Biochemist: The starting design is a 92-residue minibinder against an integron-associated effector binding protein domain-containing protein from Bacilli.

Target: MSKSIHGLKIRTNNQQLHPILDLWSRVPNMELKGAIYAVYFNYESDFTGDYDLLVGNETAKFEETILLNDGNYLEIPVKTASPSGVDEAWQKIWRDAKINQVRTYQTDFEYYAEDGSIKIFLSI

Binder: MKREVTKDYLLDQSKSAKSKPYSKDERPSIDIKVIQNGNIYKVTIKYKNVDKIYQNRHSSLRIKVVLEDEFGITSDLKYEDLKDGSILVSIL

The two are predicted to dock like this:
């Protein structure tokens, strides 16, 4: 069964970092309980174009929502010992020709578990 | 010549589920210090009232934004963690 994620949403792209940072700056005040999802969807094209980004979880009381795609995902673990881990993981994804061949851009998400682990899930 | 930048950021409380604004001492905030030495940037980040679960993503975004805004850097970055908790950042 697919998951519905509720949270705060923006439309941006990877060249406009300020809106992304602004969104993440508001997340502590959402007082989310449990795991956190950052969901990328409604891509204009690929990772070089515009997309929607929603940050939240399954139980948040926010109006905006996105249904995670039911299909298959490639899971990419993120190094959490370093504050740069998420950025490094995305850079590897964007440079990886095998990943580029299989990504479908339906819904991609970062999963922030309560135990501190982080994974990126890519629709394939 | 070396350049040093120190920034203090208060996190936005708009769109919060919280019904009351934070008091001054409760307000989530981030201090970031960047010391440029040639093409290498030493970065130190300190959080106040920010849960660990958010800190990794916020740190990488904050580093990139500060480097873009203050130093004009938009390229991909290479990171190296130092024992003192700071991060060496270089341009790929």
């Amino acid at each position: 069964m697919s998951k519905s994620i509720h949270g705060l949403k923006i439309r941006t792209n990877n060249q406009q970092l300020h809106p992304i940072l602004d969104l993440w700056s508001r997340v502590p005040n959402m007082e989310l309980k449990g795991a956190i999802y950052a969901v990328y969807f409604n891509y204009e094209s690929d990772f070089t174009g515009d997309y929607d980004l929603l940050v939240g979880n399954e139980t948040a009381k926010f109006e905006e929502t996105i249904l995670l795609n039911d299909g298959n995902y490639l899971e990419i673990p993120v190094k959490t010992a370093s504050p740069s881990g998420v950025d490094e993981a995305w850079q590897k994804i964007w440079r990886d020709a095998k990943i580029n061949q299989v990504r479908t851009y339906q819904t991609d998400f970062e999963y922030y578990a309560e135990d501190g682990s982080i994974k990126i899930f890519l629709s394939i | 010549m070396k350049r040093e930048v120190t920034k203090d950021y208060l996190l936005d409380q708009s769109k919060s589920a919280k019904s009351k604004p934070y008091s001054k001492d409760e307000r989530p905030s981030i201090d970031i210090k960047v010391i440029q030495n040639g093409n290498i940037y030493k970065v130190t980040i300190k959080y106040k009232n920010v849960d660990k679960i958010y800190q990794n993503r916020h740190s990488s975004l904050r580093i990139k934004v500060v480097l873009e805004d203050e130093f004009g850097i938009t390229s991909d970055l290479k990171y190296e963690d130092l024992k003192d908790g700071s991060i060496l950042v270089s341009i790929l």

How does it sit?

Structural biologist: All structures and binding effects here are computed, and none has been tested experimentally. The binder's first helix lies across target Leu21, Trp24, Pro83 and Tyr112. A loop runs past target Pro28 and Asn29, and the fourth strand meets target Asp87 and Gln91.

Biochemist: After the binder swap p.Tyr22Lys, does it bind more or less avidly?

Structural biologist: Apparently neither; predicted binding is unchanged. The loop tyrosine hydrogen-bonds to target Asn29, whereas lysine finds no steady partner, and binder Lys18 also lets go of target Glu31. The start remains the incumbent, the best design so far.

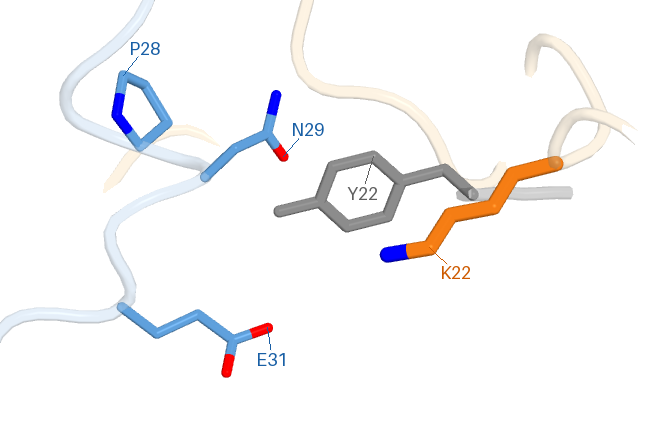
Binder p.Tyr22Lys, with the old side chain gray, the new one orange, and target Pro28, Asn29 and Glu31 blue. In every panel, a dashed line is a polar contact in that particular model; a bond that most other predictions lack is treated as absent in the text.

Biochemist: Quick check on p.Asn56His: gain, loss, or wash?

Structural biologist: A predicted wash. This helix asparagine hydrogen-bonds to the target backbone at Ser82 and Val86. Histidine bonds at Lys79 and Ser82 and touches more of that surface, perhaps an even trade.

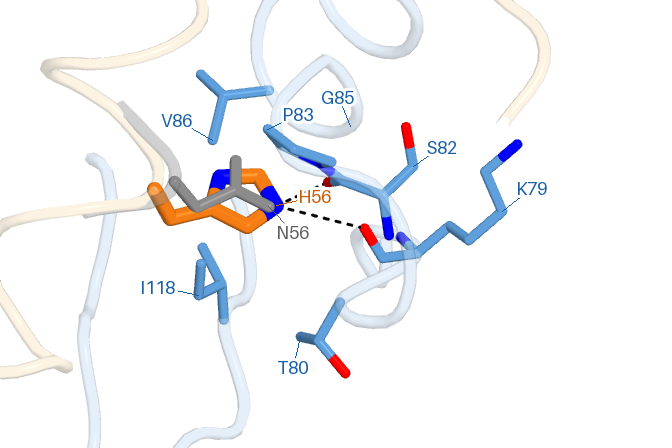
Binder p.Asn56His with target Lys79, Ser82, Pro83 and Val86.

Biochemist: How does p.Lys18His alter the interaction?

Structural biologist: It leaves the modelled interaction unaltered. The loop loses its salt bridge to target Glu31, and binder Tyr22 its hydrogen bond to target Asn29. Competition from water may make such links worth little.

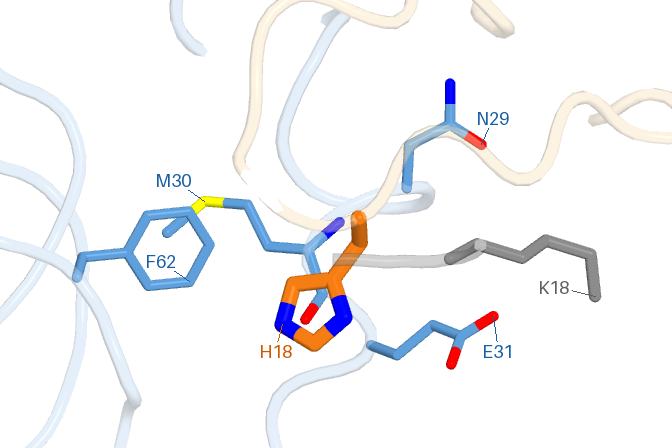
Binder p.Lys18His with target Asn29 and Glu31.

Biochemist: Does p.Asp81Leu bring stronger binding than the incumbent's?

Structural biologist: No, computed binding matches it. The fourth-strand aspartate hydrogen-bonds to target Ser82, while leucine only grazes target Ala81, so that bond looks dispensable.

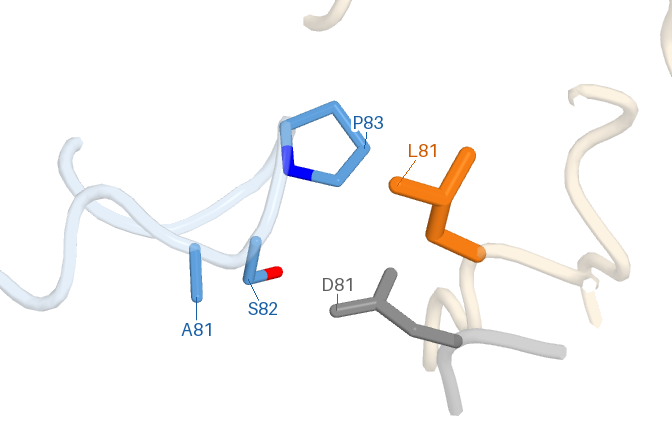
Binder p.Asp81Leu with target Ala81, Ser82 and Pro83.

Biochemist: Is the p.Leu61Glu mutant more or less avid?

Structural biologist: Less, the prediction says. The helix leucine nestles against target Ile20, Leu21 and Trp24. Glutamate loses the tryptophan and probably pays for bringing a charge into a greasy patch. We stay with the start.

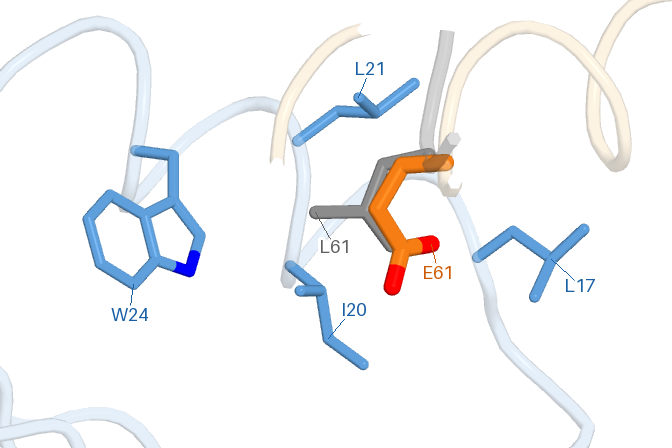
Binder p.Leu61Glu with target Ile20, Leu21 and Trp24.

Biochemist: And p.His58Leu: gain, loss, or wash?

Structural biologist: A predicted gain, and this mutant becomes the incumbent. Histidine touches target Leu21 and Trp24 and hydrogen-bonds to Ser25. Leucine keeps only Trp24, while binder Ala17 picks up target Met30. Despite the lost bond, a nonpolar, helix-friendly side chain may suit the tryptophan's ring better.

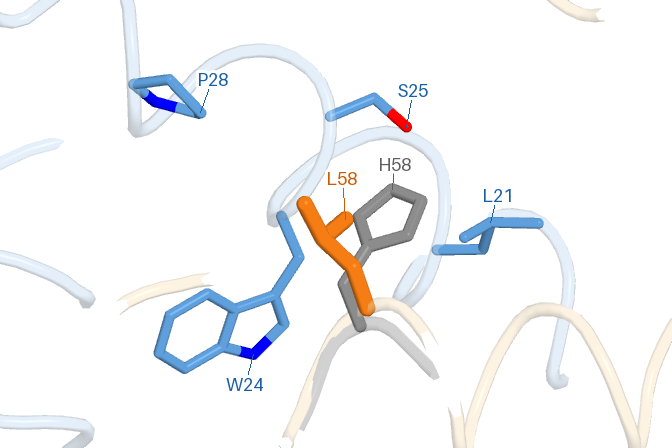
Binder p.His58Leu with target Leu21, Trp24 and Ser25.

Biochemist: What does adding p.Ile45Leu do to the interaction?

Structural biologist: It enhances the modelled interaction, so the incumbent now carries both swaps. Neither side chain at this third-strand position steadily touches the target. Elsewhere, binder Gln13 meets target Asn29, while links to target Met30 and Glu31 drop away. Those contacts don't explain the gain; better packing within the binder is one guess.

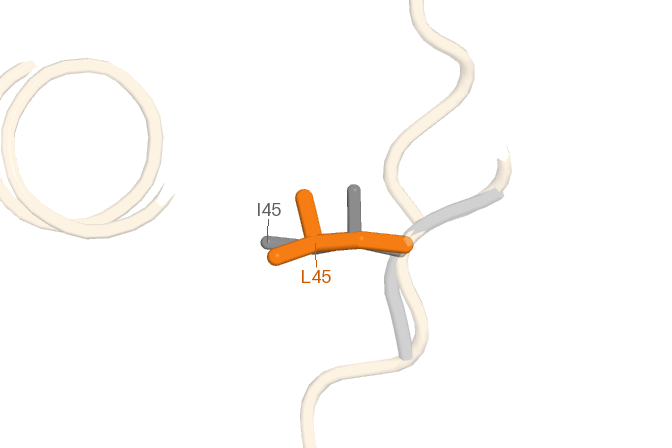
Binder p.Ile45Leu, with no target residue near enough to draw.

Biochemist: On this background, does p.Tyr22Lys strengthen binding?

Structural biologist: No, predicted binding matches the incumbent's. Lysine merely brushes target Asn29, giving up tyrosine's hydrogen bond, and binder Asp12 and Gln13 lose that residue too. Again the tyrosine seems optional, though it stays.

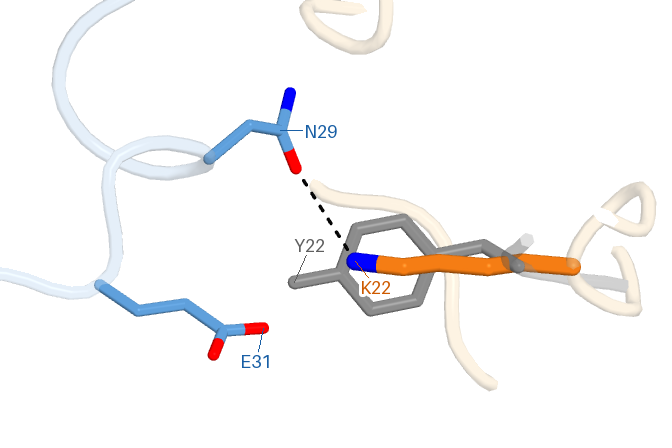
Binder p.Tyr22Lys with target Asn29 and Glu31.

Biochemist: More or less avid after p.Arg62Leu?

Structural biologist: Neither, by the prediction. Both side chains lean from the helix onto target Leu21, which suggests that arginine's contact comes from its hydrocarbon stem and needs no charge.

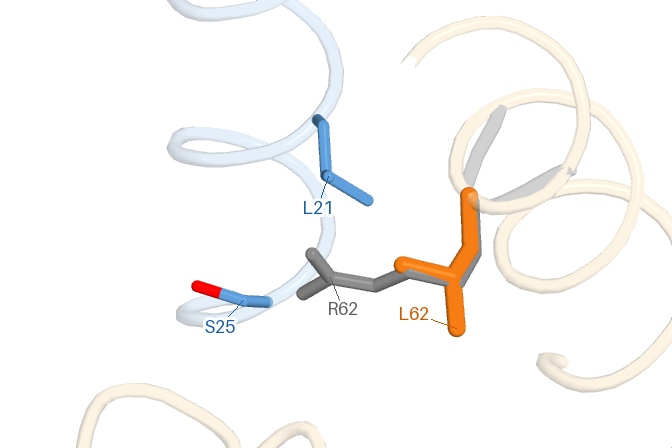
Binder p.Arg62Leu with target Leu21 and Ser25.

Biochemist: Gain, loss, or wash for p.Asp76Asn?

Structural biologist: A computed wash. In the incumbent, this loop aspartate touches target Gln91 and forms a salt bridge with target Arg95. Neutral asparagine keeps only Gln91, so the charge pair apparently adds little.

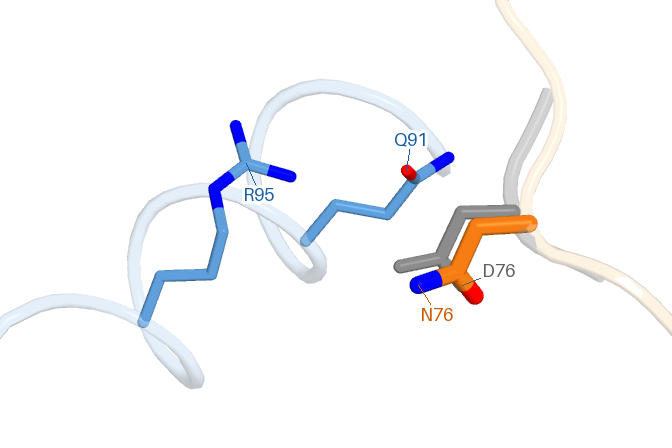
Binder p.Asp76Asn with target Gln91 and Arg95.

Biochemist: How does p.Asp81Ile affect the interaction?

Structural biologist: It is predicted to be unaltered. The incumbent's aspartate only skims the target loop from Ala81 to Pro83. Isoleucine settles against Pro83, but binder Asn56 loses that proline, among other shifts that may cancel out.

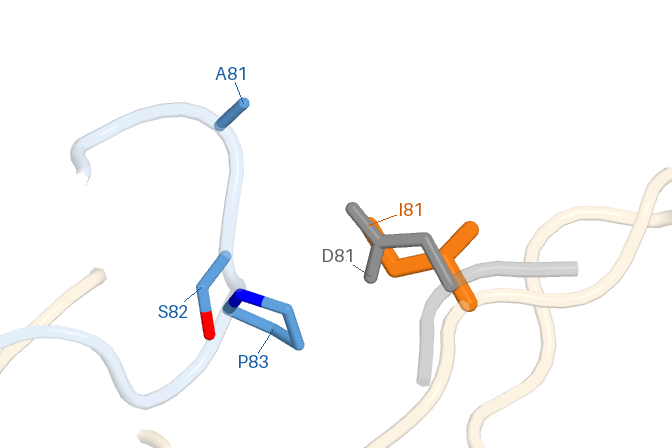
Binder p.Asp81Ile with target Ala81, Ser82 and Pro83.

Biochemist: Does p.Lys15Ser bind more strongly than the incumbent?

Structural biologist: No, expected binding is level. The loop lysine rests against target Arg26, and serine hydrogen-bonds to that residue's backbone instead, plausibly replacing one modest contact with another.

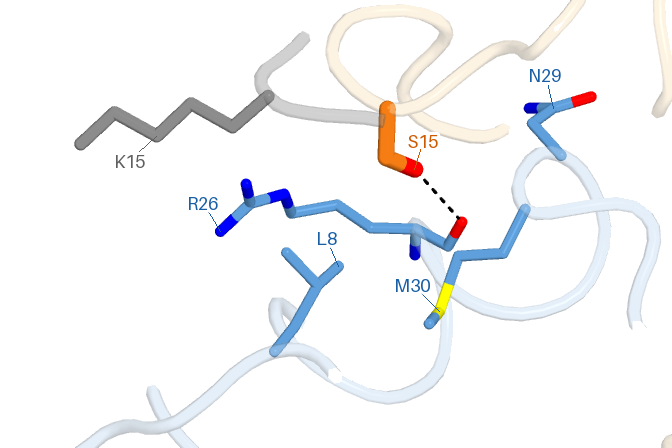
Binder p.Lys15Ser with target Arg26 and Asn29.

Biochemist: After p.Leu11His, is binding more or less avid?

Structural biologist: Less avid, as modelled. Leucine lies against target Ser25 and Pro28, whereas the more polar histidine hardly reaches Ser25 and Asn29. Binder Asp12 and Gln13 also lose target Asn29, so leucine may anchor this loop.

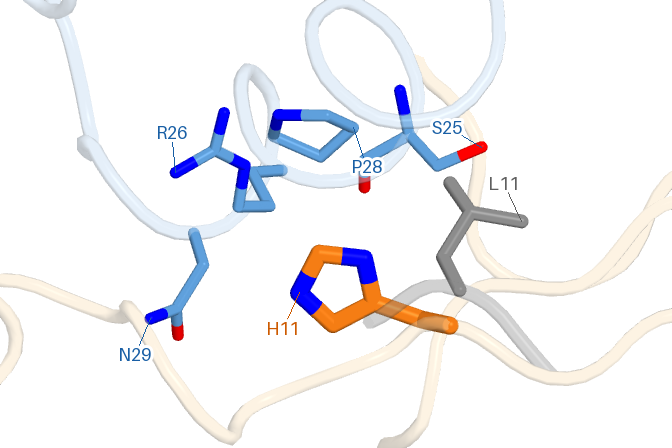
Binder p.Leu11His with target Ser25, Pro28 and Asn29.

Biochemist: Is p.Ala17Ser a gain, a loss, or a wash?

Structural biologist: A wash, computationally. The loop alanine touches target Phe62, while serine's hydroxyl bonds to target Glu31. This spot seems to offer a partner to either small residue.

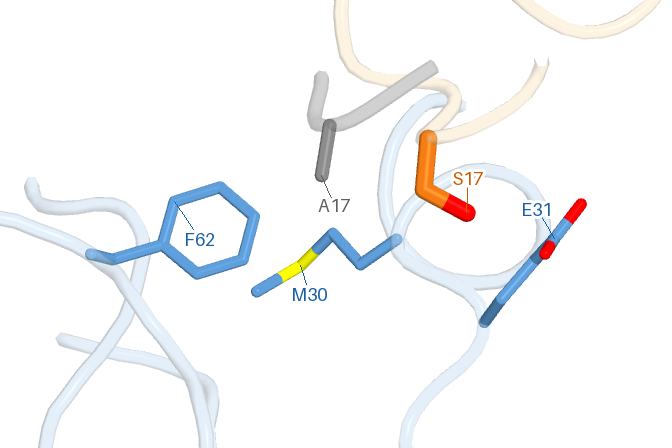
Binder p.Ala17Ser with target Glu31 and Phe62.

Biochemist: Tell me how p.Leu11Lys alters the interaction.

Structural biologist: The predicted interaction is diminished. Lysine gives up target Pro28 and only grazes Ser25, and binder Asp12 loses its backbone hydrogen bond to target Asn29. As with histidine, losing a snug nonpolar contact probably loosens the loop.

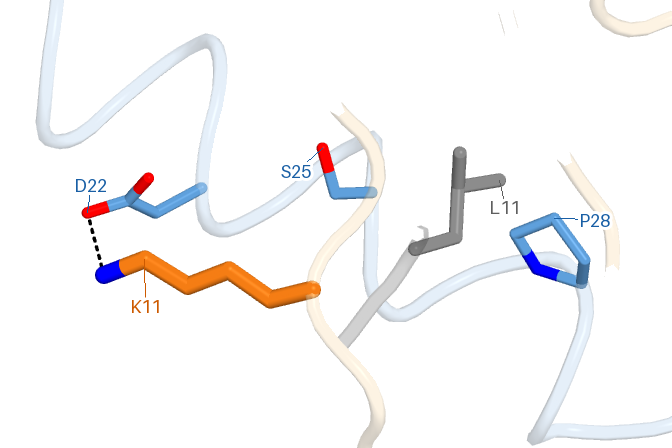
Binder p.Leu11Lys with target Asp22, Ser25 and Pro28.

Biochemist: Does p.Ser59Asp bring about stronger binding?

Structural biologist: No, predicted binding weakens sharply. The helix serine fits against target Pro83, while aspartate makes only glancing contact with Pro83 and Ser84. A larger, charged group likely fits poorly beside the proline ring, which cannot make up for the water a carboxylate sheds.

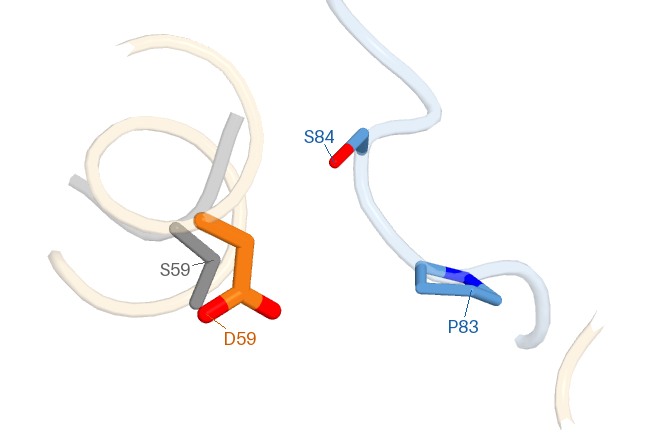
Binder p.Ser59Asp with target Pro83 and Ser84.

Biochemist: And with p.Ser60Ala, more or less avid?

Structural biologist: Less, it seems from the model. This helix serine sits against target Ser84; alanine scarcely reaches it, Pro83 or Asp87. The hydroxyl may help the fit, though no hydrogen bond from it to the target appears.

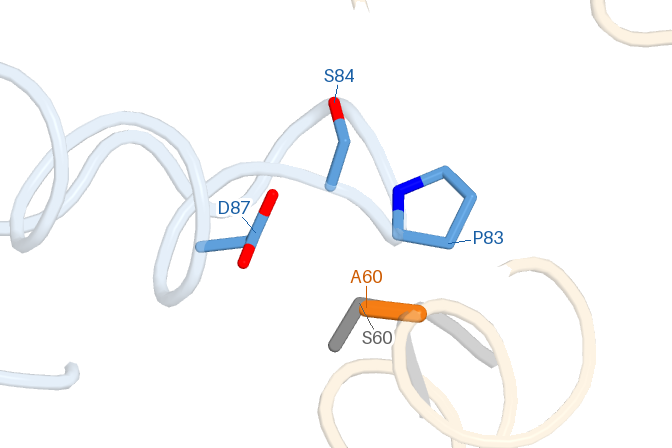
Binder p.Ser60Ala with target Pro83, Ser84 and Asp87.

Biochemist: Which design ranks best overall?

Structural biologist: The mutant carrying p.His58Leu and p.Ile45Leu. It is predicted to bind better than the start, with a confidently modelled interface.

Its sequence: MKREVTKDYLLDQSKSAKSKPYSKDERPSIDIKVIQNGNIYKVTLKYKNVDKIYQNRLSSLRIKVVLEDEFGITSDLKYEDLKDGSILVSIL

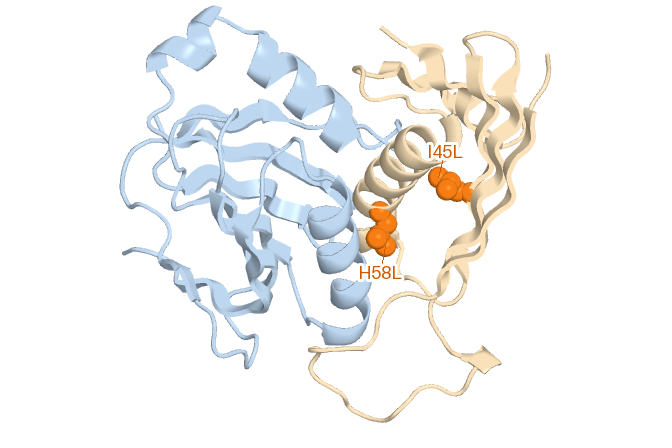
The final complex, with the target pale blue, the binder pale orange, and binder Leu45 and Leu58 as orange spheres.

Biochemist: So what does this target want from a binder?

Structural biologist: The predictions favor a helix that presents nonpolar side chains, Leu58 and Leu61, to the patch around target Trp24, and small serines at 59 and 60 to target Pro83 and Ser84. They also favor binder Leu11 against target Pro28, and leucine at binder position 45 for less clear reasons. Binder Tyr54, Arg57, Lys64 and Tyr79 line the interface too, but no swap tests them.

There is latitude at binder positions 15, 17, 18, 22, 56, 62, 76 and 81, where the swaps tried change predicted binding little, even when a hydrogen bond or salt bridge goes. The predictions argue against polar or charged replacements for binder Leu11, glutamate at 61, alanine at 60 and, above all, aspartate at 59.